Nanobody substitutions against a PemK-like, MazF-like toxin from Lachnospiraceae

Target sequence: MVSQGEIIKVEGIKNHLLVVSRDIINENEVCIVIPLSNNFSESVTHIKNSFSKDLLITEQLRYIDLNTRFYKKLGTLPLNEMQNIIDVIQGLFDIL

Starting nanobody: EVQLVESGGGLVQAGGSLRLSCVASGITIADDIMAWYRQPPGNERDWVATIIDDLTNYADSVKGRFTVSRDNAKNTLYLQMNSLEPEDTATYYCWDVDADIWGQGTLVTVSS

The two are predicted to dock like this:
Amino acid sequence: MVSQGEIIKVEGIKNHLLVVSRDIINENEVCIVIPLSNNFSESVTHIKNSFSKDLLITEQLRYIDLNTRFYKKLGTLPLNEMQNIIDVIQGLFDIL
Amino acid sequence: EVQLVESGGGLVQAGGSLRLSCVASGITIADDIMAWYRQPPGNERDWVATIIDDLTNYADSVKGRFTVSRDNAKNTLYLQMNSLEPEDTATYYCWDVDADIWGQGTLVTVSS
């Protein structure tokens, strides 16, 4: 089972991934992730993290079924970083 | 031949310390993402720690007790383990994440 805030490497996916979904979803071996990437410039939605120099691309939300893929943990982000990341993701869906 | 060789495991009493080494040959690890994993007896392998450049990251169960580091001149990855608990008993593996190469493992036994 993956947990919210974990950085994972998933078979067949090039980028390392941050798990942003809550554990109530993750306990079914599915998750929602965002990628770490060096292909983008820093912005309000492309943000720094304490795991690596790559940026979190918060708009590239992706569903992954981990029952069908091997994965390995590489790290975790602290709660204060996760709160900021979730705030940015929530802002993507604000109704003006 | 490319290989990672762990050493430094052994029997230690609870509260004790050990330092594990992982010596790389045939590959330079200085720029690679490196990780420590452990496999408790009869269990799945668990993530312990990761080092990327100067950045380190730890599983909650080992934070404040374990320190990952590397010595680029010796092409060696280290895991300093302090305040060891019986739950830390496992075979410890180093992993070069970029090269996808694992060591053979070193056994750590923590007795109460």

The site on this type II toxin-antitoxin toxin comprised strand residues K9 and K72 to T76, with H16 and S50 to D54 in loops. Nanobody framework residues Y37, W47 and W102, with T50 and N57 of CDR2, lined the K72 to T76 strand, several hydrogen bonding to its backbone. I52, D53 and L55 of CDR2 met the target's F51 to K53 loop, while W95 and V97 of CDR3 lay against target L74. Numbering is sequential along each chain, not an antibody scheme.

All structures were predicted, and every verdict on binding was computed from their interfaces rather than measured. Substitutions are always in the nanobody, and each trial was compared with the current lead.

Trial 1. I33V, in CDR1, came out ahead in the prediction. Isoleucine had only grazed target H16, whereas valine, one carbon smaller, rested against it. Nanobody T50 also gained contact with target F51, so the shorter side chain may have let the surfaces settle closer. This became the current lead.

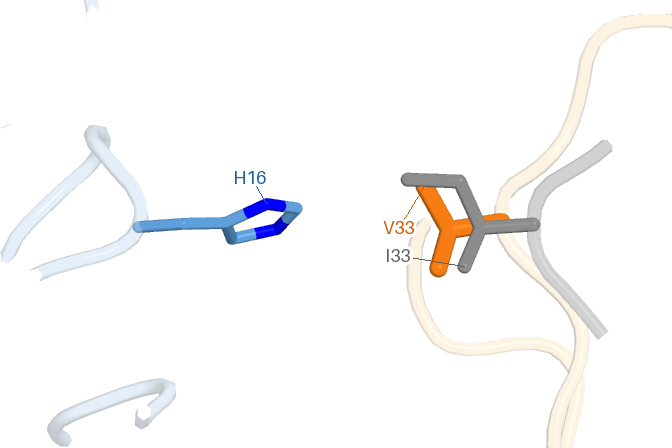
I33V beside target H16, with the old side chain in gray, the new one in orange and target residues in blue. The close-ups each come from a single predicted structure, whose polar contacts are dashed; the text follows the consensus of the predictions, so the two can differ.

Trial 2. I52T in CDR2 with V97W in CDR3 was much less likely to bind, by the model. I52 had touched target S52 and V97 target L74, but the variant had no reliable placement. Added polarity at 52 or a bulky indole at 97 could have been responsible.

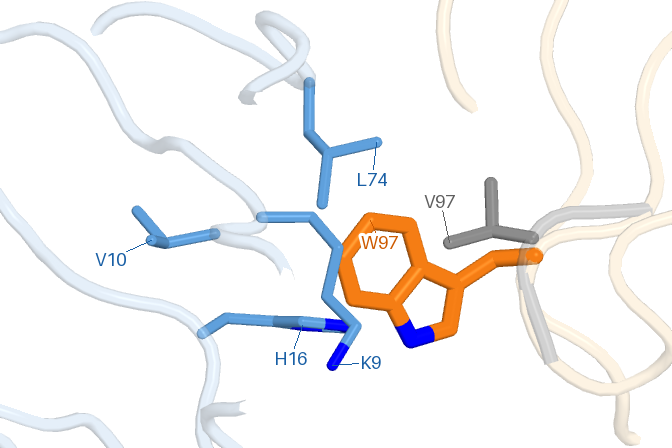
V97W, laid onto the earlier design's pose, with target K9, V10, H16 and L74.

Trial 3. D31N and V33T, both in CDR1, were expected to help and were carried forward. Position 31 made no lasting target contact either way, and threonine, shaped much like valine, stayed against target H16. Nanobody I52 gained contact with target F51, and nanobody D53 a hydrogen bond to the backbone of target K53. Neither substitution could be credited alone.

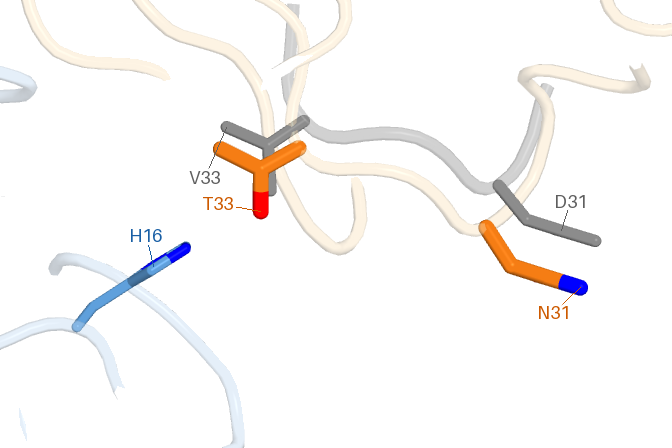
V33T and D31N with target H16.

Trial 4. D53L with L55I, in CDR2, was expected to give a weaker binder. Isoleucine kept the contacts with target F51 and S52, and nanobody T50 gained one with target L74. Leucine at 53 still touched target K53, but the backbone hydrogen bond was gone. Losing that bond and an acid beside a lysine was a plausible cost, though L55I may have contributed.

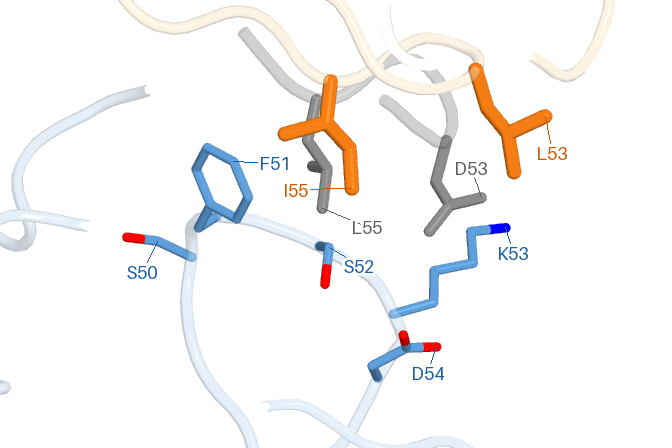
L55I and D53L along the target's S50 to D54 loop.

Trial 5. T33F in CDR1 and L55V in CDR2 came out far behind in the prediction. The model could not dock the variant with confidence. A phenyl ring may have crowded target H16, where threonine had fitted, or valine may have been too short to cover target F51 and S52 as leucine had.

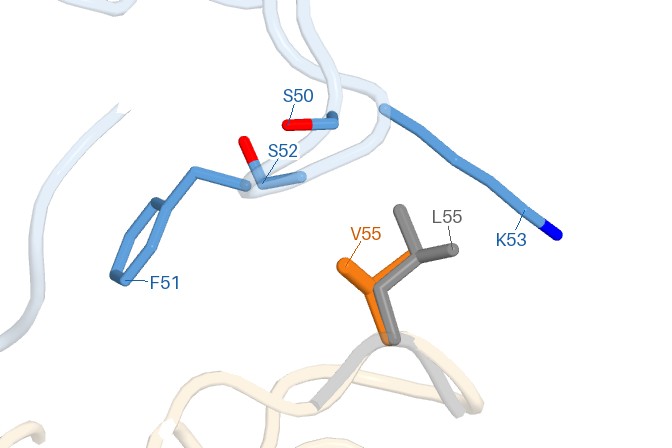
L55V, laid onto the earlier design's pose, with target S50 to K53.

Trial 6. The CDR2 pair T50K and D53N was expected to hurt badly, and no dependable pose emerged. Nanobody T50 had touched target F51 and hydrogen bonded to the backbone of target L74, a setting probably ill suited to a long, charged lysine. D53N also removed the acid next to target K53, so both substitutions made the nanobody more positive against a lysine-rich site.

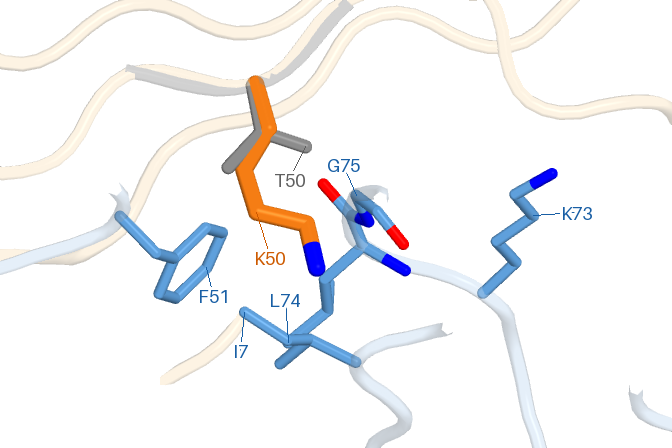
T50K, laid onto the earlier design's pose, with target I7, F51 and K73 to G75.

Trial 7. L55E alone made the nanobody far less likely to bind, by the model. Leucine had covered target F51 and S52, and with glutamate the complex became uncertain. This suggested that position 55 needed nonpolar surface against the aromatic ring, and that nearby target K53 could not make up for a charge there.

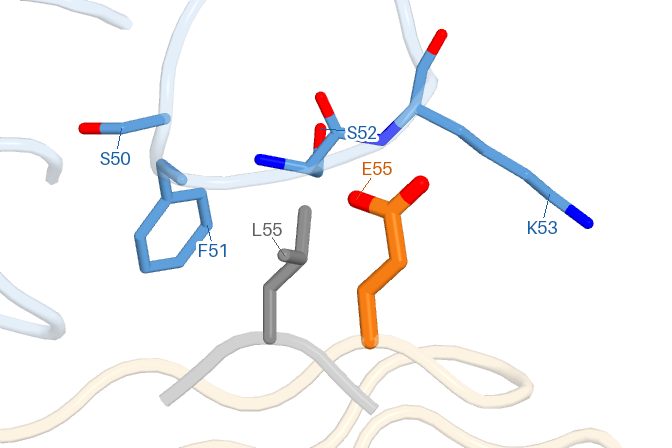
L55E with target S50 to K53.

Trial 8. With T33A in CDR1 and T50N in CDR2, the design was expected to be a much weaker binder. It had no trustworthy pose. Alanine offered less surface to target H16, while asparagine replaced the compact, branched residue that had touched target F51 and bonded to the target L74 backbone. This trial could not separate the two effects.

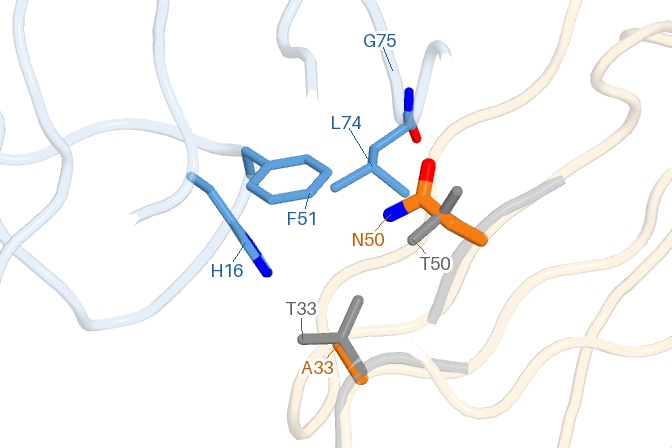
T50N and T33A, laid onto the earlier design's pose, with target H16, F51, L74 and G75.

Trial 9. I52V, in CDR2, came out about level in the prediction. Valine reached target F51 and S52 just as isoleucine had, so the extra carbon seemed dispensable. Nanobody D53 lost its hydrogen bond to the target K53 backbone at no evident net cost. The current lead stayed.

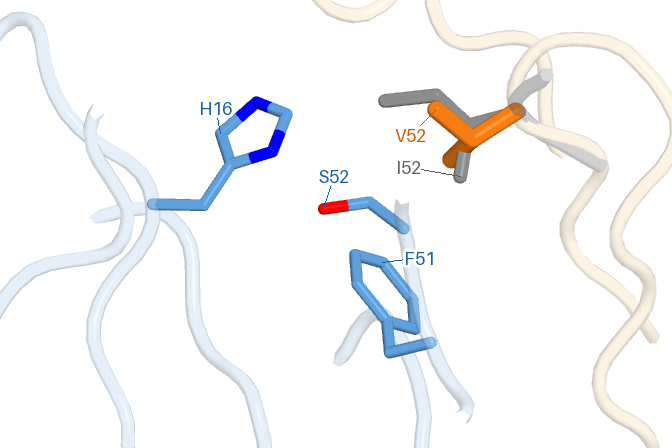
I52V with target H16, F51 and S52.

Trial 10. T50V in CDR2 with D98N in CDR3 fell far behind in the prediction. Valine touched target F51 and L74, but position 50 and nanobody W47 both lost their hydrogen bonds to the L74 backbone. Position 98 lost its faint contact with target H16, although nanobody T33 gained a hydrogen bond to that histidine. Since valine is nearly threonine's shape, the missing hydroxyl was a likely cause, but D98N could have shared the blame.

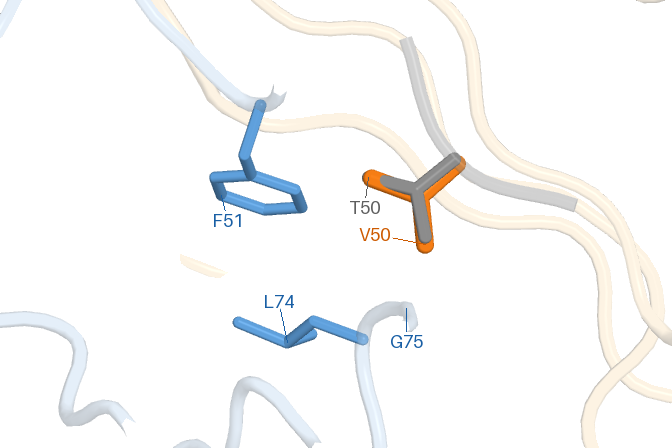
T50V with target F51, L74 and G75.

Trial 11. N57E in CDR2 plus W95Y in CDR3 was expected to hurt greatly. N57 had lain on target G75 and hydrogen bonded to the backbone of target T76, while W95 had spanned target K9, K72 and L74. The variant could not be placed reliably. Glutamate's side chain cannot donate a hydrogen bond as an amide can, and tyrosine covers less area than tryptophan, so either might have mattered.

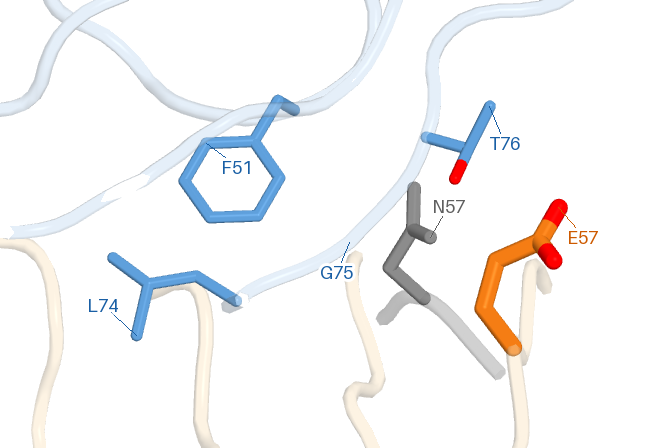
N57E with target F51 and L74 to T76.

Trial 12. T33A in CDR1 with I52V in CDR2 was more likely to bind, by the model, and became the current lead. Valine kept the contacts with target F51 and S52. Alanine only brushed target H16, but nanobody D98 now hydrogen bonded to it. As I52V alone had been neutral, the gain probably depended on T33A, perhaps by making room for D98. That also pointed to T50N as the problem in trial 8.

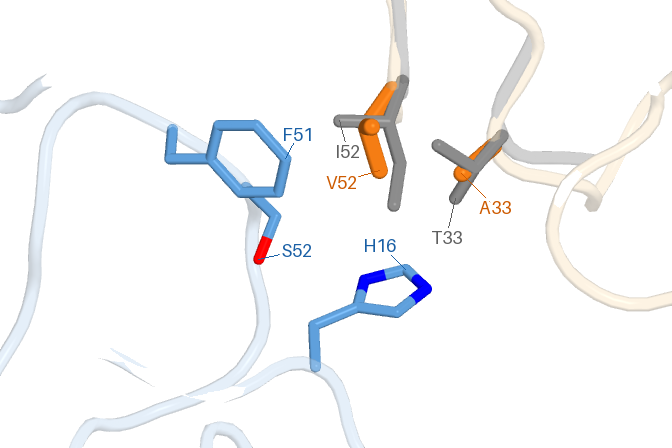
I52V and T33A with target H16, F51 and S52.

Trial 13. D53Q and N57L, both in CDR2, were expected to make a far weaker binder, with no convincing pose. The original residues had hydrogen bonded to the target backbone at K53 and T76, respectively. Glutamine is longer than aspartate and uncharged, and leucine has no polar side-chain group, so both anchors may have suffered.

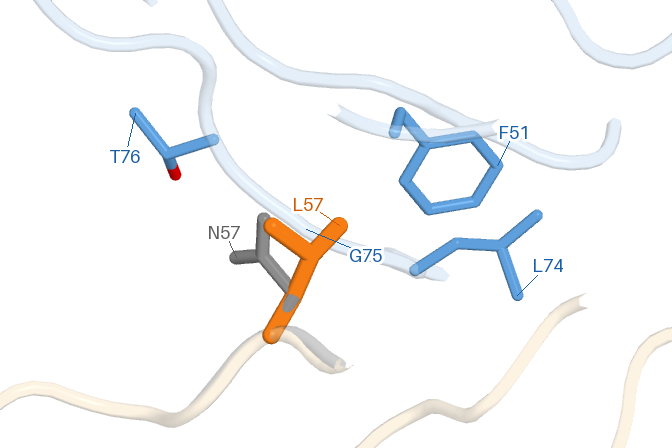
N57L, laid onto the earlier design's pose, with target F51 and L74 to T76.

Trial 14. D53W with L55K left the design much less likely to bind, by the model. Its position on the target was unresolved. These CDR2 substitutions put a large ring where aspartate had bonded to target K53 and a positive charge where leucine had covered target F51 and S52. The latter echoed the trouble with charge in trial 7.

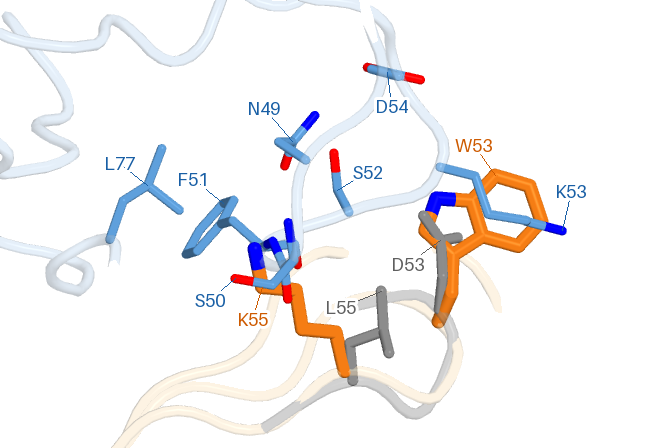
D53W and L55K, laid onto the earlier design's pose, with target N49 to D54 and L77.

Trial 15. T50E in CDR2 and V97E in CDR3 came out far behind in the prediction, without a credible pose. In the current lead, T50 touched target F51 and L74, and V97 touched target K9 and L74. Despite the nearby lysines, two carboxylates around a hydrophobic leucine were probably costly to bury, though either alone might have done the damage.

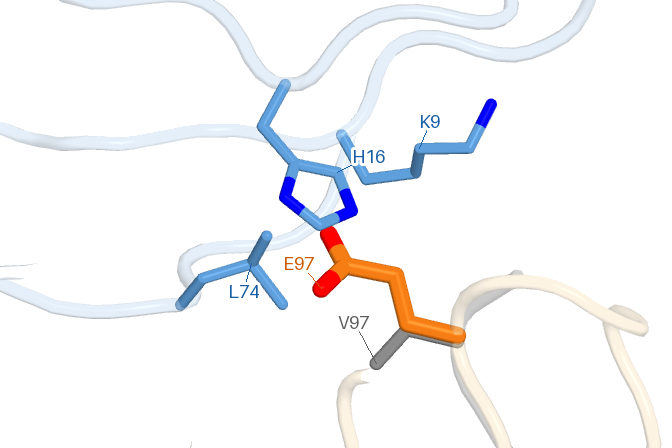
V97E, laid onto the earlier design's pose, with target K9, H16 and L74.

Trial 16. L55V in CDR2 and V97L in CDR3 were expected to hurt severely. Although both kept nonpolar character, the model found no secure arrangement. Valine shortened the reach toward target F51 and S52, and leucine added length against target K9 and L74. Shape apparently mattered at one or both positions.

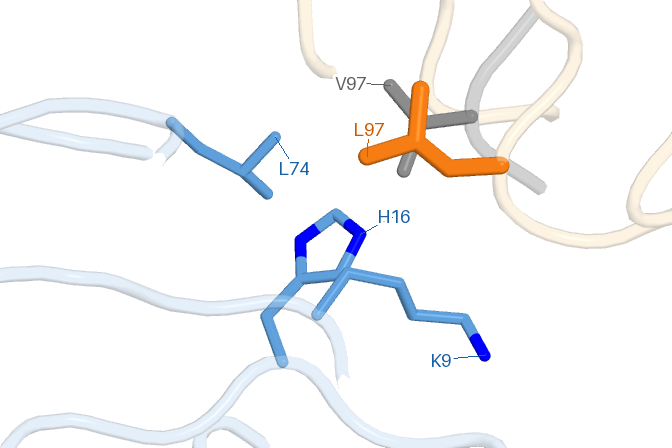
V97L with target K9, H16 and L74.

Trial 17. A33I, restoring the original CDR1 residue, was expected to give a weaker binder. Like alanine, isoleucine scarcely reached target H16, but nanobody D98 lost its hydrogen bond to that residue. Nanobody D53 also traded its backbone hydrogen bond for a salt bridge with target K53. The extra bulk seemed to disturb neighboring contacts while adding none of its own.

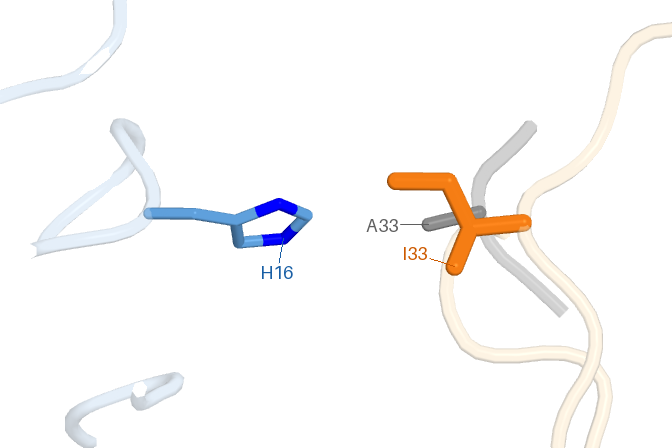
A33I with target H16.

Trial 18. A33E in CDR1 with L55E in CDR2 was far less likely to bind, by the model, and gave no reliable complex. L55E, which removed the leucine covering target F51 and S52, had been enough for such a result in trial 7. Little could therefore be learned about glutamate near target H16.

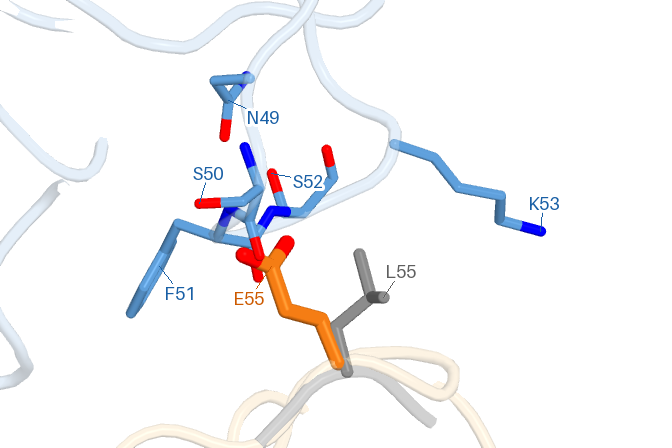
L55E, laid onto the earlier design's pose, with target N49 to K53.

Trial 19. D53W alone, in CDR2, came out behind in the prediction. Tryptophan lay against target K53 but lost the backbone hydrogen bond, much as leucine had in trial 4. Nonpolar contact seemed a poor substitute for aspartate. Because the pose survived, the larger drop in trial 14 probably involved L55K.

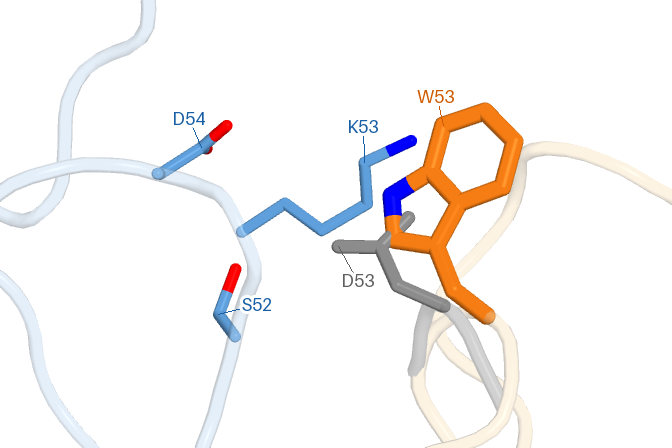
D53W with target S52, K53 and D54.

The best design was that of trial 12, which differed from the start by D31N, I33A and I52V. It had a confidently modelled interface and was expected to be a much stronger binder than the starting nanobody.

Final nanobody: EVQLVESGGGLVQAGGSLRLSCVASGITIANDAMAWYRQPPGNERDWVATIVDDLTNYADSVKGRFTVSRDNAKNTLYLQMNSLEPEDTATYYCWDVDADIWGQGTLVTVSS

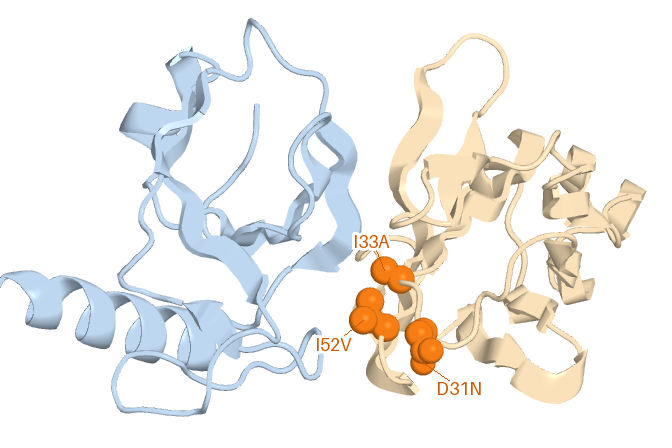
The final complex, with the target in pale blue, the nanobody in pale orange and side chains that differ from the start as orange spheres.

The predictions favored a binder that hydrogen bonded along the target's K73 to T76 backbone, here through Y37, W47, T50 and N57, and surrounded target K9, K72 and L74 with nonpolar surface from W95, V97 and W102. Threonine at 50, asparagine at 57, tryptophan at 95 and valine at 97 looked worth keeping, although each was changed only alongside another substitution. The framework residues were never varied.

Against target F51 and S52, the model favored leucine at nanobody position 55 and either valine or isoleucine at 52, with aspartate at 53 facing target K53. Near target H16, it preferred a small residue at 33, ideally alanine, with D98 supplying the hydrogen bond. The clearest things to avoid, by the predictions, were charge at 55, bulk at 33 and large nonpolar residues at 53. Added acids at the nonpolar contacts also fared poorly in the model, however many lysines the target offered.